Variants of a minibinder against a DUF2000 domain-containing protein

The target was a DUF2000 domain-containing protein from Enterobacterales.

Target sequence: MYEDNEKKLYVILNRNHEVSTLMNAACHLSSGITVCAEGNVFDVYQNASSGLKANLSHYPVVVLQAKNSSQLATATQKANEAGITYNFFTSTMLSHSAEQQISDTLNTELDKLDFIAIALFGDSEALKPITKKFSVYK

Starting binder sequence: GLEEFSGYSDDETGFILYNMVLAGAQAGDEDLALYALILLIELYNQMDGDLDDPQDIYDYIESHFNEWGASEDFKDAIIEKYFEYAANQ

Predicted complex (target, then binder):
């Protein structure tokens, strides 16, 4: 029914931010993109001796790094133009109340947004033109 | 060099060069892979300084050659030859 590598979830992290901030952003992005990631599949893993269960995405999750915010903004715009499912996380989404985060994100011009991380989900071949310039996060 | 691609946009050139590196790796053709890789790194540097640090270049090569399933011997050869080339510039 599914090919293991036909689709991917990419999380692309702005390497200029602290690891703790990037980890938080990645969790938000991965959780949030599930809301609109049509075609994603989750598998149930179970340990027989304990009965413990886990739910993992069937398709690979790949974590990449970007040099700066501008690369993430460009990647997001390319994804949007191509109809590729995306999610984004900017510094306007940190600190303060959720109400202020929503307002600041709404009202900040694109070229003033500080992109911390993004997520892309879709067909591996459709994602390649966007992701080919990035390296695995280290 | 890159002047041979002057009729293409930077995005188009990057896609062509990326696929040439991949094709070289799939064929075990070190000369093709190295030629295209040198130009690809040069292109990305001219666009926005993306791969101007040796560590970033190393990470780029390792990331993509691993993704493509290139043999460790092939990957190591390309890394060595690229940095020999870079050292002589």

Every structure and every effect on binding described here came from computation, and none was measured in an experiment.

The first design combined p.Asp52Asn/p.His64Tyr and was a poorer predicted binder than the start. In the starting binder, the loop residue Asp52 formed a salt bridge with target Lys67, while His64 in helix 3 lay against target Lys132 and hydrogen-bonded to the backbone of Lys132 and Phe134. The variant could not be placed reliably on the target, so its contacts were unknown. Removing the charge, enlarging the ring, or both could have been responsible.

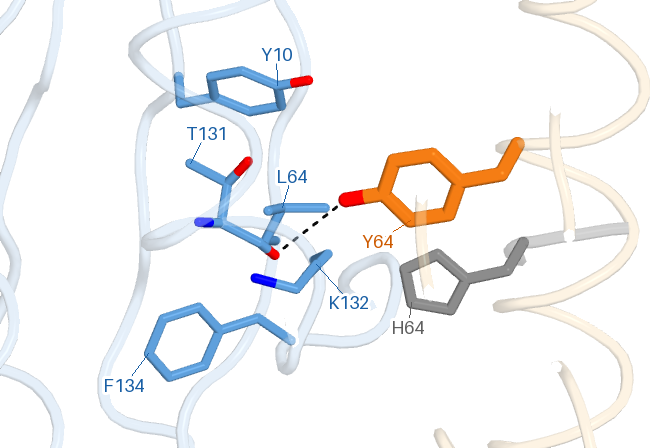
The p.His64Tyr swap, with the old side chain in gray, the new one in orange, and target residues including Thr131, Lys132 and Phe134 in blue. Throughout, dashed lines are the polar contacts of just the one model drawn; the text follows the consensus of the predictions, so the two can differ.

With p.Tyr60Trp, again made from the start, the modelled interaction got weaker. Binder Tyr60, in helix 3, had rested against target Lys133 and hydrogen-bonded to the backbone of Lys132, while its own backbone bonded to Ser135. No dependable arrangement emerged for tryptophan, which is still aromatic but is bulkier and lacks the tyrosine hydroxyl.

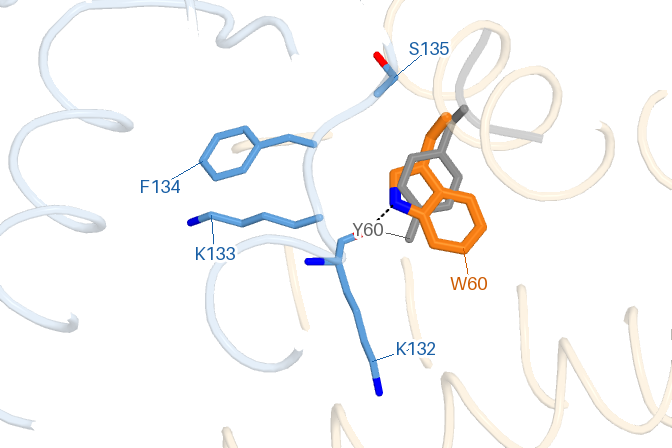
The p.Tyr60Trp swap beside target Lys132, Lys133, Phe134 and Ser135.

At the same position, p.Tyr60Glu was expected to hurt binding. An acid might seem suited to the neighbouring target lysines, but the binding mode became uncertain. Glutamate probably could replace neither the ring's broad surface against Lys133 nor the hydrogen bond to the target backbone.

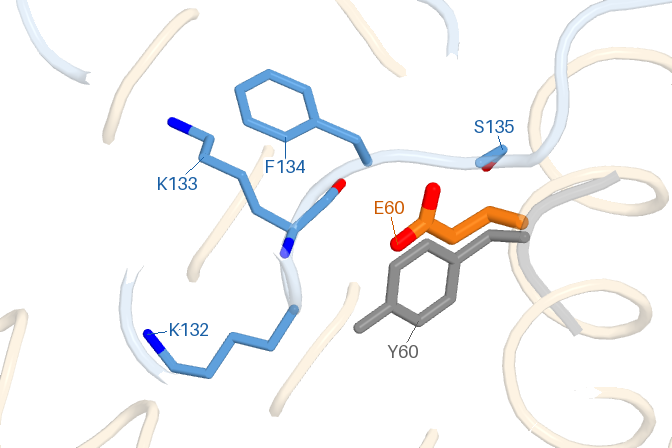
The p.Tyr60Glu variant laid onto the earlier design's pose, with target Lys132, Lys133, Phe134 and Ser135.

The swap p.Glu67Ala, further along helix 3, gave a poorer predicted binder than the start. Glu67 had formed a salt bridge with Lys8 on a target strand, which a methyl side chain cannot do. That loss was a plausible cause, although the new complex was too uncertain to inspect.

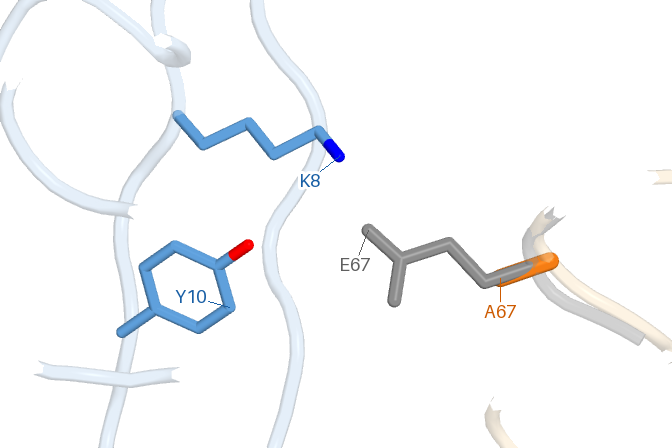
The p.Glu67Ala variant laid onto the earlier design's pose, with target Lys8 and Tyr10.

Introducing p.Tyr58Trp into helix 3 weakened the modelled interaction. Tyr58 had only grazed target Lys138, and the variant had no trustworthy placement, so the contacts did not explain the result. The start remained the best design so far.

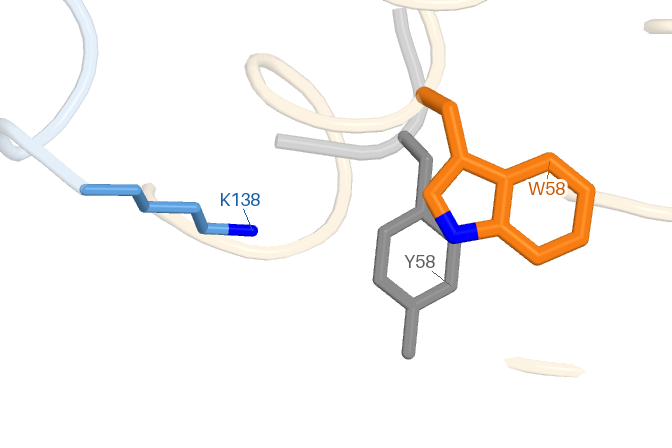
The p.Tyr58Trp swap near target Lys138.

In helix 1, p.Phe15Asp made the modelled interaction far stronger. Phenylalanine had lain against target Lys132, whereas aspartate formed a salt bridge with it. Lysine offers both a hydrocarbon stem and a charged tip, and from this position pairing with the tip appeared to be worth much more than covering the stem. This became the best design so far.

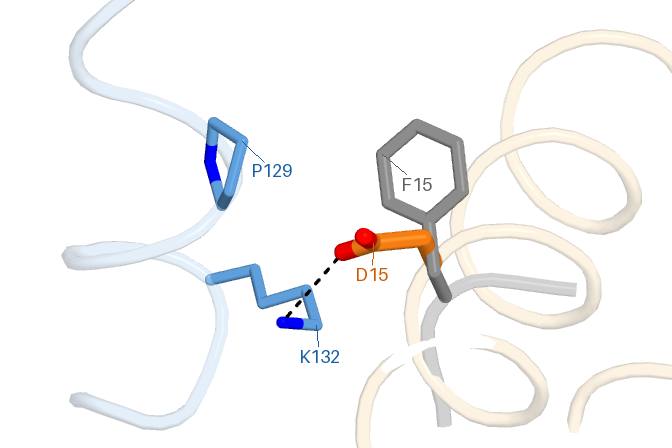
The p.Phe15Asp swap beside target Pro129 and Lys132.

Built on that design, p.Gln46Glu/p.Ser63Asn was a far poorer predicted binder. Gln46 in helix 2 had made no lasting contact with the target, but Ser63 in helix 3 had nestled against target Ser135 and Val136 and hydrogen-bonded to the Val136 backbone. Asparagine may have been too large for that close approach, though the variant's geometry was unresolved and neither swap was tested alone.

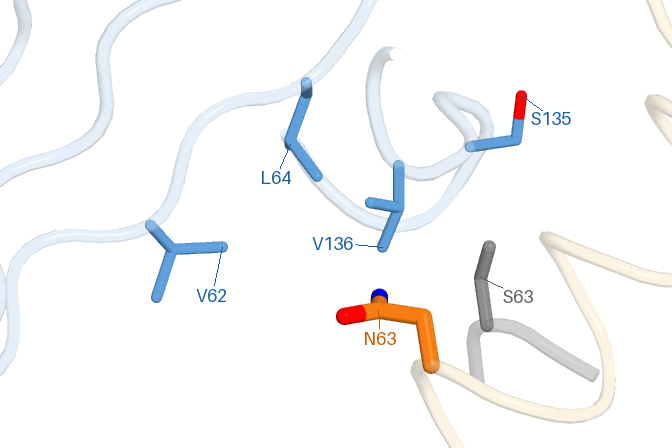
The p.Ser63Asn swap among target Val62, Leu64, Ser135 and Val136.

The pair p.Asp50Glu/p.Ser63Tyr was expected to hurt greatly. It lengthened the binder loop residue that had hydrogen-bonded to target Gln71 and put a large ring in place of the small Ser63. No reliable complex resulted. Crowding at position 63 would account for both this design and the preceding one, but in each the accompanying swap could have contributed.

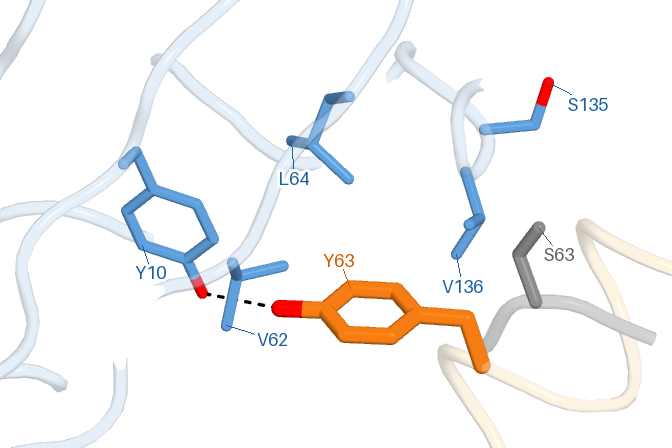
The p.Ser63Tyr swap among target Tyr10, Val62, Leu64, Ser135 and Val136.

With p.Asp15Phe/p.Tyr18Glu, both in helix 1, the modelled interaction got far weaker. The reversion removed the acid that paired with target Lys132, and the other swap removed a ring that had lain against Lys128 and Lys132. The new contacts could not be assigned. Since phenylalanine had already fared much worse than aspartate at position 15, the separate cost of losing Tyr18 remained unknown.

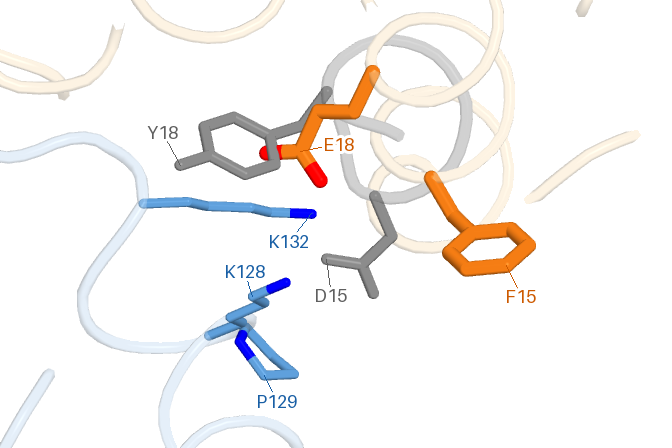
The p.Asp15Phe/p.Tyr18Glu swaps beside target Lys128, Pro129 and Lys132.

The loop swap p.Asp53Asn produced a far better predicted binder. Neither residue at position 53 touched the target consistently, so direct contacts offered no explanation. Elsewhere in the loop, however, binder Asp48 gained a hydrogen bond to target Gln71. Removing a charge from this acid-rich stretch may have eased internal repulsion and let it settle differently. Asn53 was carried forward with Asp15.

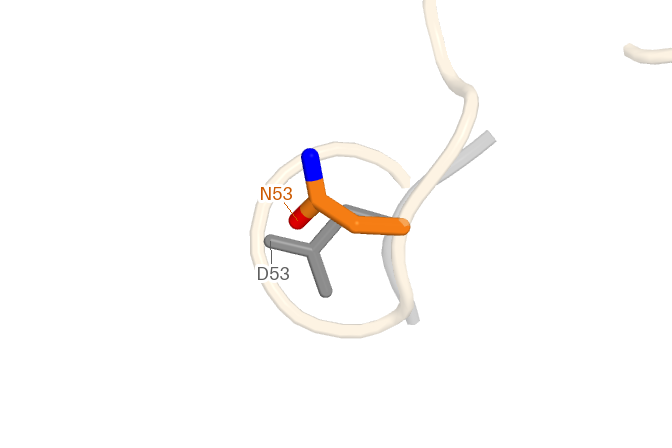
The p.Asp53Asn swap, with no target residue close enough to be drawn.

Adding p.Gly14Ser/p.Asp50Ala was expected to help. In helix 1, Gly14 had scarcely reached target Lys132, and serine now hydrogen-bonded to it. In the best design so far, Asp50 had leaned on target Lys67, hydrogen-bonded to Gln71 and formed a salt bridge with Lys133, whereas alanine only brushed these residues. Binder Asp48 also lost a backbone hydrogen bond to Lys67, but Gly49 gained one, and salt bridges appeared from binder Asp52 to Lys67 and from binder Glu67 to target Lys128. The benefit could have come from the new hydroxyl, the rearranged loop contacts, or both. Both swaps were kept in the new best design so far.

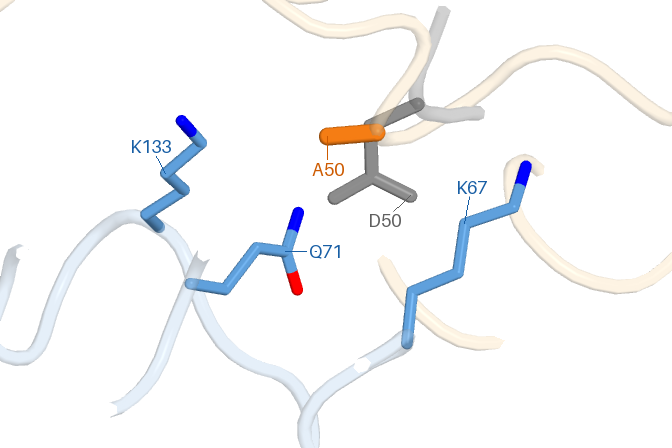
The p.Asp50Ala swap beside target Lys67, Gln71 and Lys133.

Against that design, p.Asp15Ala weakened the modelled interaction. The salt bridge to target Lys132 gave way to a glancing contact, and a new hydrogen bond from binder Tyr44 to the same lysine apparently did not make up for it. This suggested that aspartate did more at position 15 than relieve the bulk of phenylalanine.

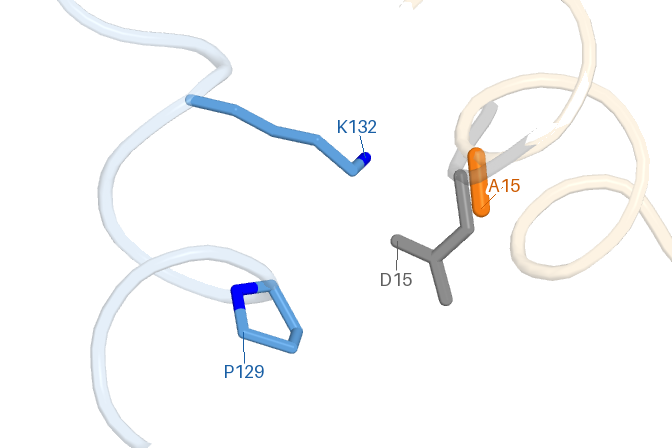
The p.Asp15Ala swap beside target Pro129 and Lys132.

The design carrying p.Tyr44Phe/p.His64Tyr was a far poorer predicted binder. In helix 2, Phe44 kept the tyrosine's contact with target Lys133 and also met Lys132. Tyr64 lay against target Lys132 and Phe134 and still bonded to the Phe134 backbone, but the histidine's hydrogen bond to the Lys132 backbone was replaced by one to that of Thr131. Binder Glu67 lost its salt bridge with Lys128. The larger ring may have displaced helix 3, although Tyr64 was never tested alone. Plentiful contacts did not guarantee a favorable prediction.

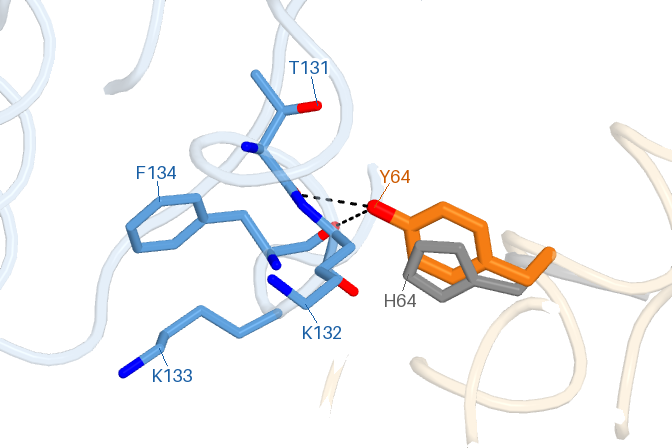
The p.His64Tyr swap beside target Thr131, Lys132, Lys133 and Phe134.

After p.Asp52Tyr, the modelled interaction was far weaker. The loop aspartate had paired with target Lys67, and the variant could not be positioned with any certainty. A bulky neutral ring was presumably a poor substitute for a compact acid facing a lysine.

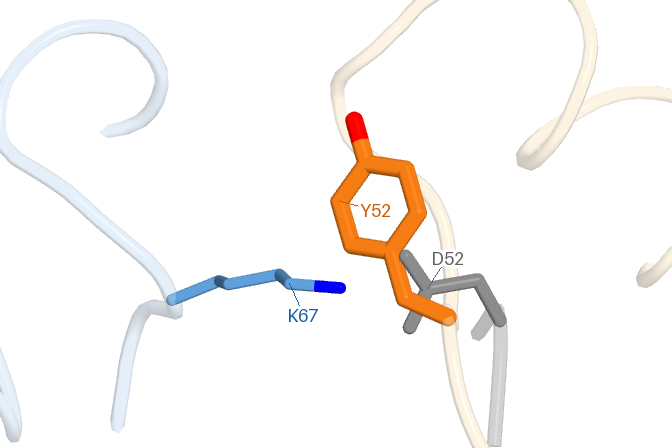
The p.Asp52Tyr variant laid onto the earlier design's pose, with target Lys67.

The charge reversal p.Asp15Lys was expected to hurt severely. Instead of pairing with target Lys132, the new lysine formed a salt bridge with Glu125 and lay against Lys128, while binder Tyr18 lost its own contact with Lys128. One salt bridge was evidently not interchangeable with another, perhaps because the new one brought positive charge into a lysine-rich patch and disturbed a neighbour.

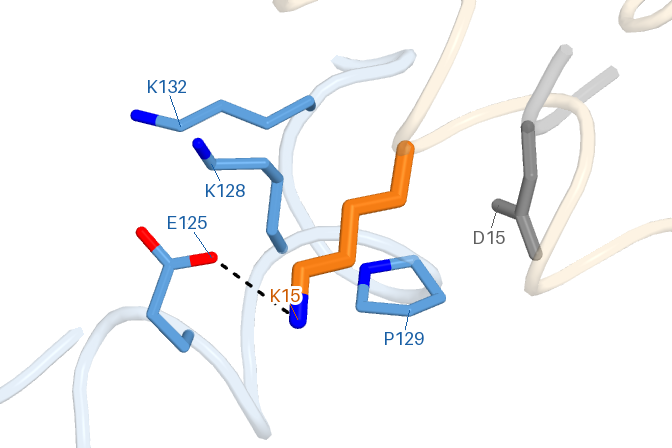
The p.Asp15Lys swap among target Glu125, Lys128, Pro129 and Lys132.

Combining p.Asp15Ile/p.Glu62Ala gave a much poorer predicted binder. Isoleucine exchanged the salt bridge at position 15 for nonpolar contact with target Pro129 and Lys132. In helix 3, Glu62 had paired with target Lys138, whereas alanine made no persistent contact. Binder Ala50 settled against Lys133, and Glu67 lost its pairing with Lys128. Added packing seemed unable to repay the lost charge pairs, though the cost could not be divided between the swaps.

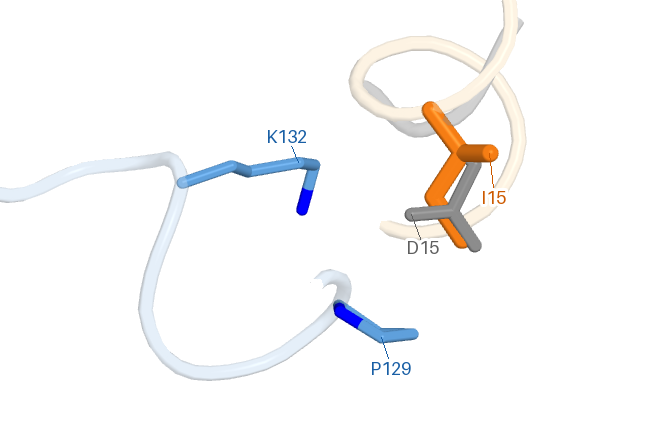
The p.Asp15Ile swap beside target Pro129 and Lys132.

With p.Asp59Glu in helix 3, the modelled interaction got weaker. Aspartate had formed a salt bridge with target Lys138, but glutamate hydrogen-bonded to Gln65 instead, and binder Glu62 lost its bridge to Lys138 as well. Since the charge was unchanged, the extra methylene probably carried the acid away from its best position.

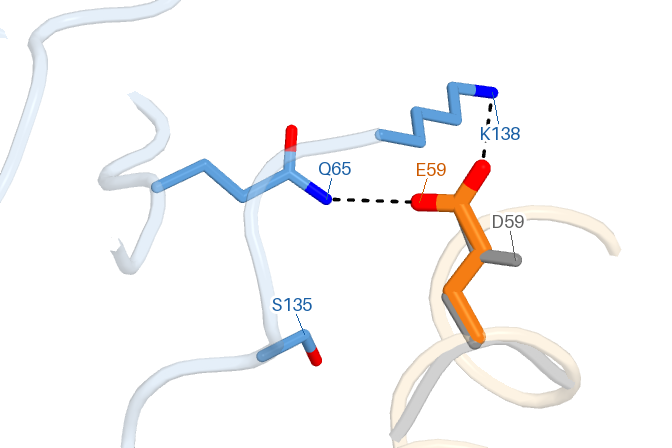
The p.Asp59Glu swap among target Gln65, Ser135 and Lys138.

The swap p.Tyr60Phe was expected to hurt binding greatly. Phenylalanine preserved the contact with target Lys133 and the backbone hydrogen bond to Ser135, but the bond to the Lys132 backbone disappeared. Because the residues differ only by a hydroxyl, this pointed to that group as important, in keeping with the earlier results for tryptophan and glutamate.

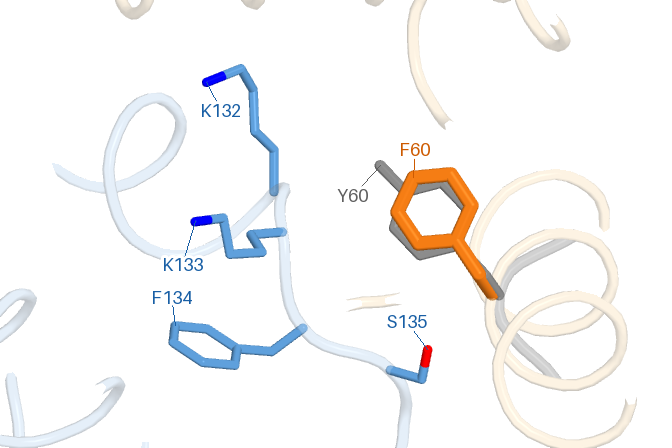
The p.Tyr60Phe swap beside target Lys132, Lys133, Phe134 and Ser135.

The best design overall carried p.Gly14Ser/p.Phe15Asp/p.Asp50Ala/p.Asp53Asn. It was a far better predicted binder than the start, and its interface was modelled with confidence.

Final binder sequence: GLEEFSGYSDDETSDILYNMVLAGAQAGDEDLALYALILLIELYNQMDGALDNPQDIYDYIESHFNEWGASEDFKDAIIEKYFEYAANQ

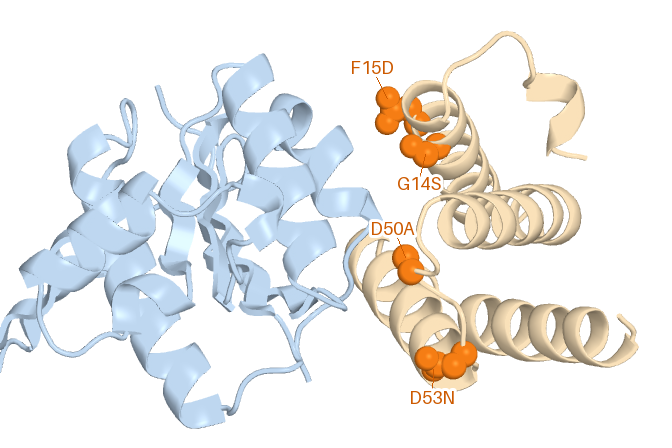
The whole final complex, with the target in pale blue, the binder in pale orange, and side chains that differ from the start as orange spheres.

The predictions favored a binder that met this target's basic surface with accurately placed acids. The clearest case was binder Asp15 opposite target Lys132, where aromatic, small and positive alternatives all fared worse. Single swaps also supported Asp52 opposite Lys67, Asp59 opposite Lys138, and Glu67 opposite Lys8. In the final model Glu67 reached Lys128 too, and binder Asp11, Asp48, Asp56 and Glu62 paired with target Lys78, Lys133, Arg15 and Lys138, respectively. Negative charge was not favored everywhere: neutral asparagine was preferred at binder position 53, and Ala50 was favored together with Ser14.

The predictions also favored a close fit to the target from Lys132 to Val136. On the binder this meant tyrosine with its hydroxyl at position 60 and, on the less certain evidence of paired swaps, a small serine at 63 and histidine at 64, all hydrogen-bonded to target backbone. The rings of binder Tyr18 and Tyr44 lay against nearby lysines. The changes to avoid were replacing or enlarging the backbone-binding side chains, removing or reversing a paired negative charge, and lengthening the acid at position 59.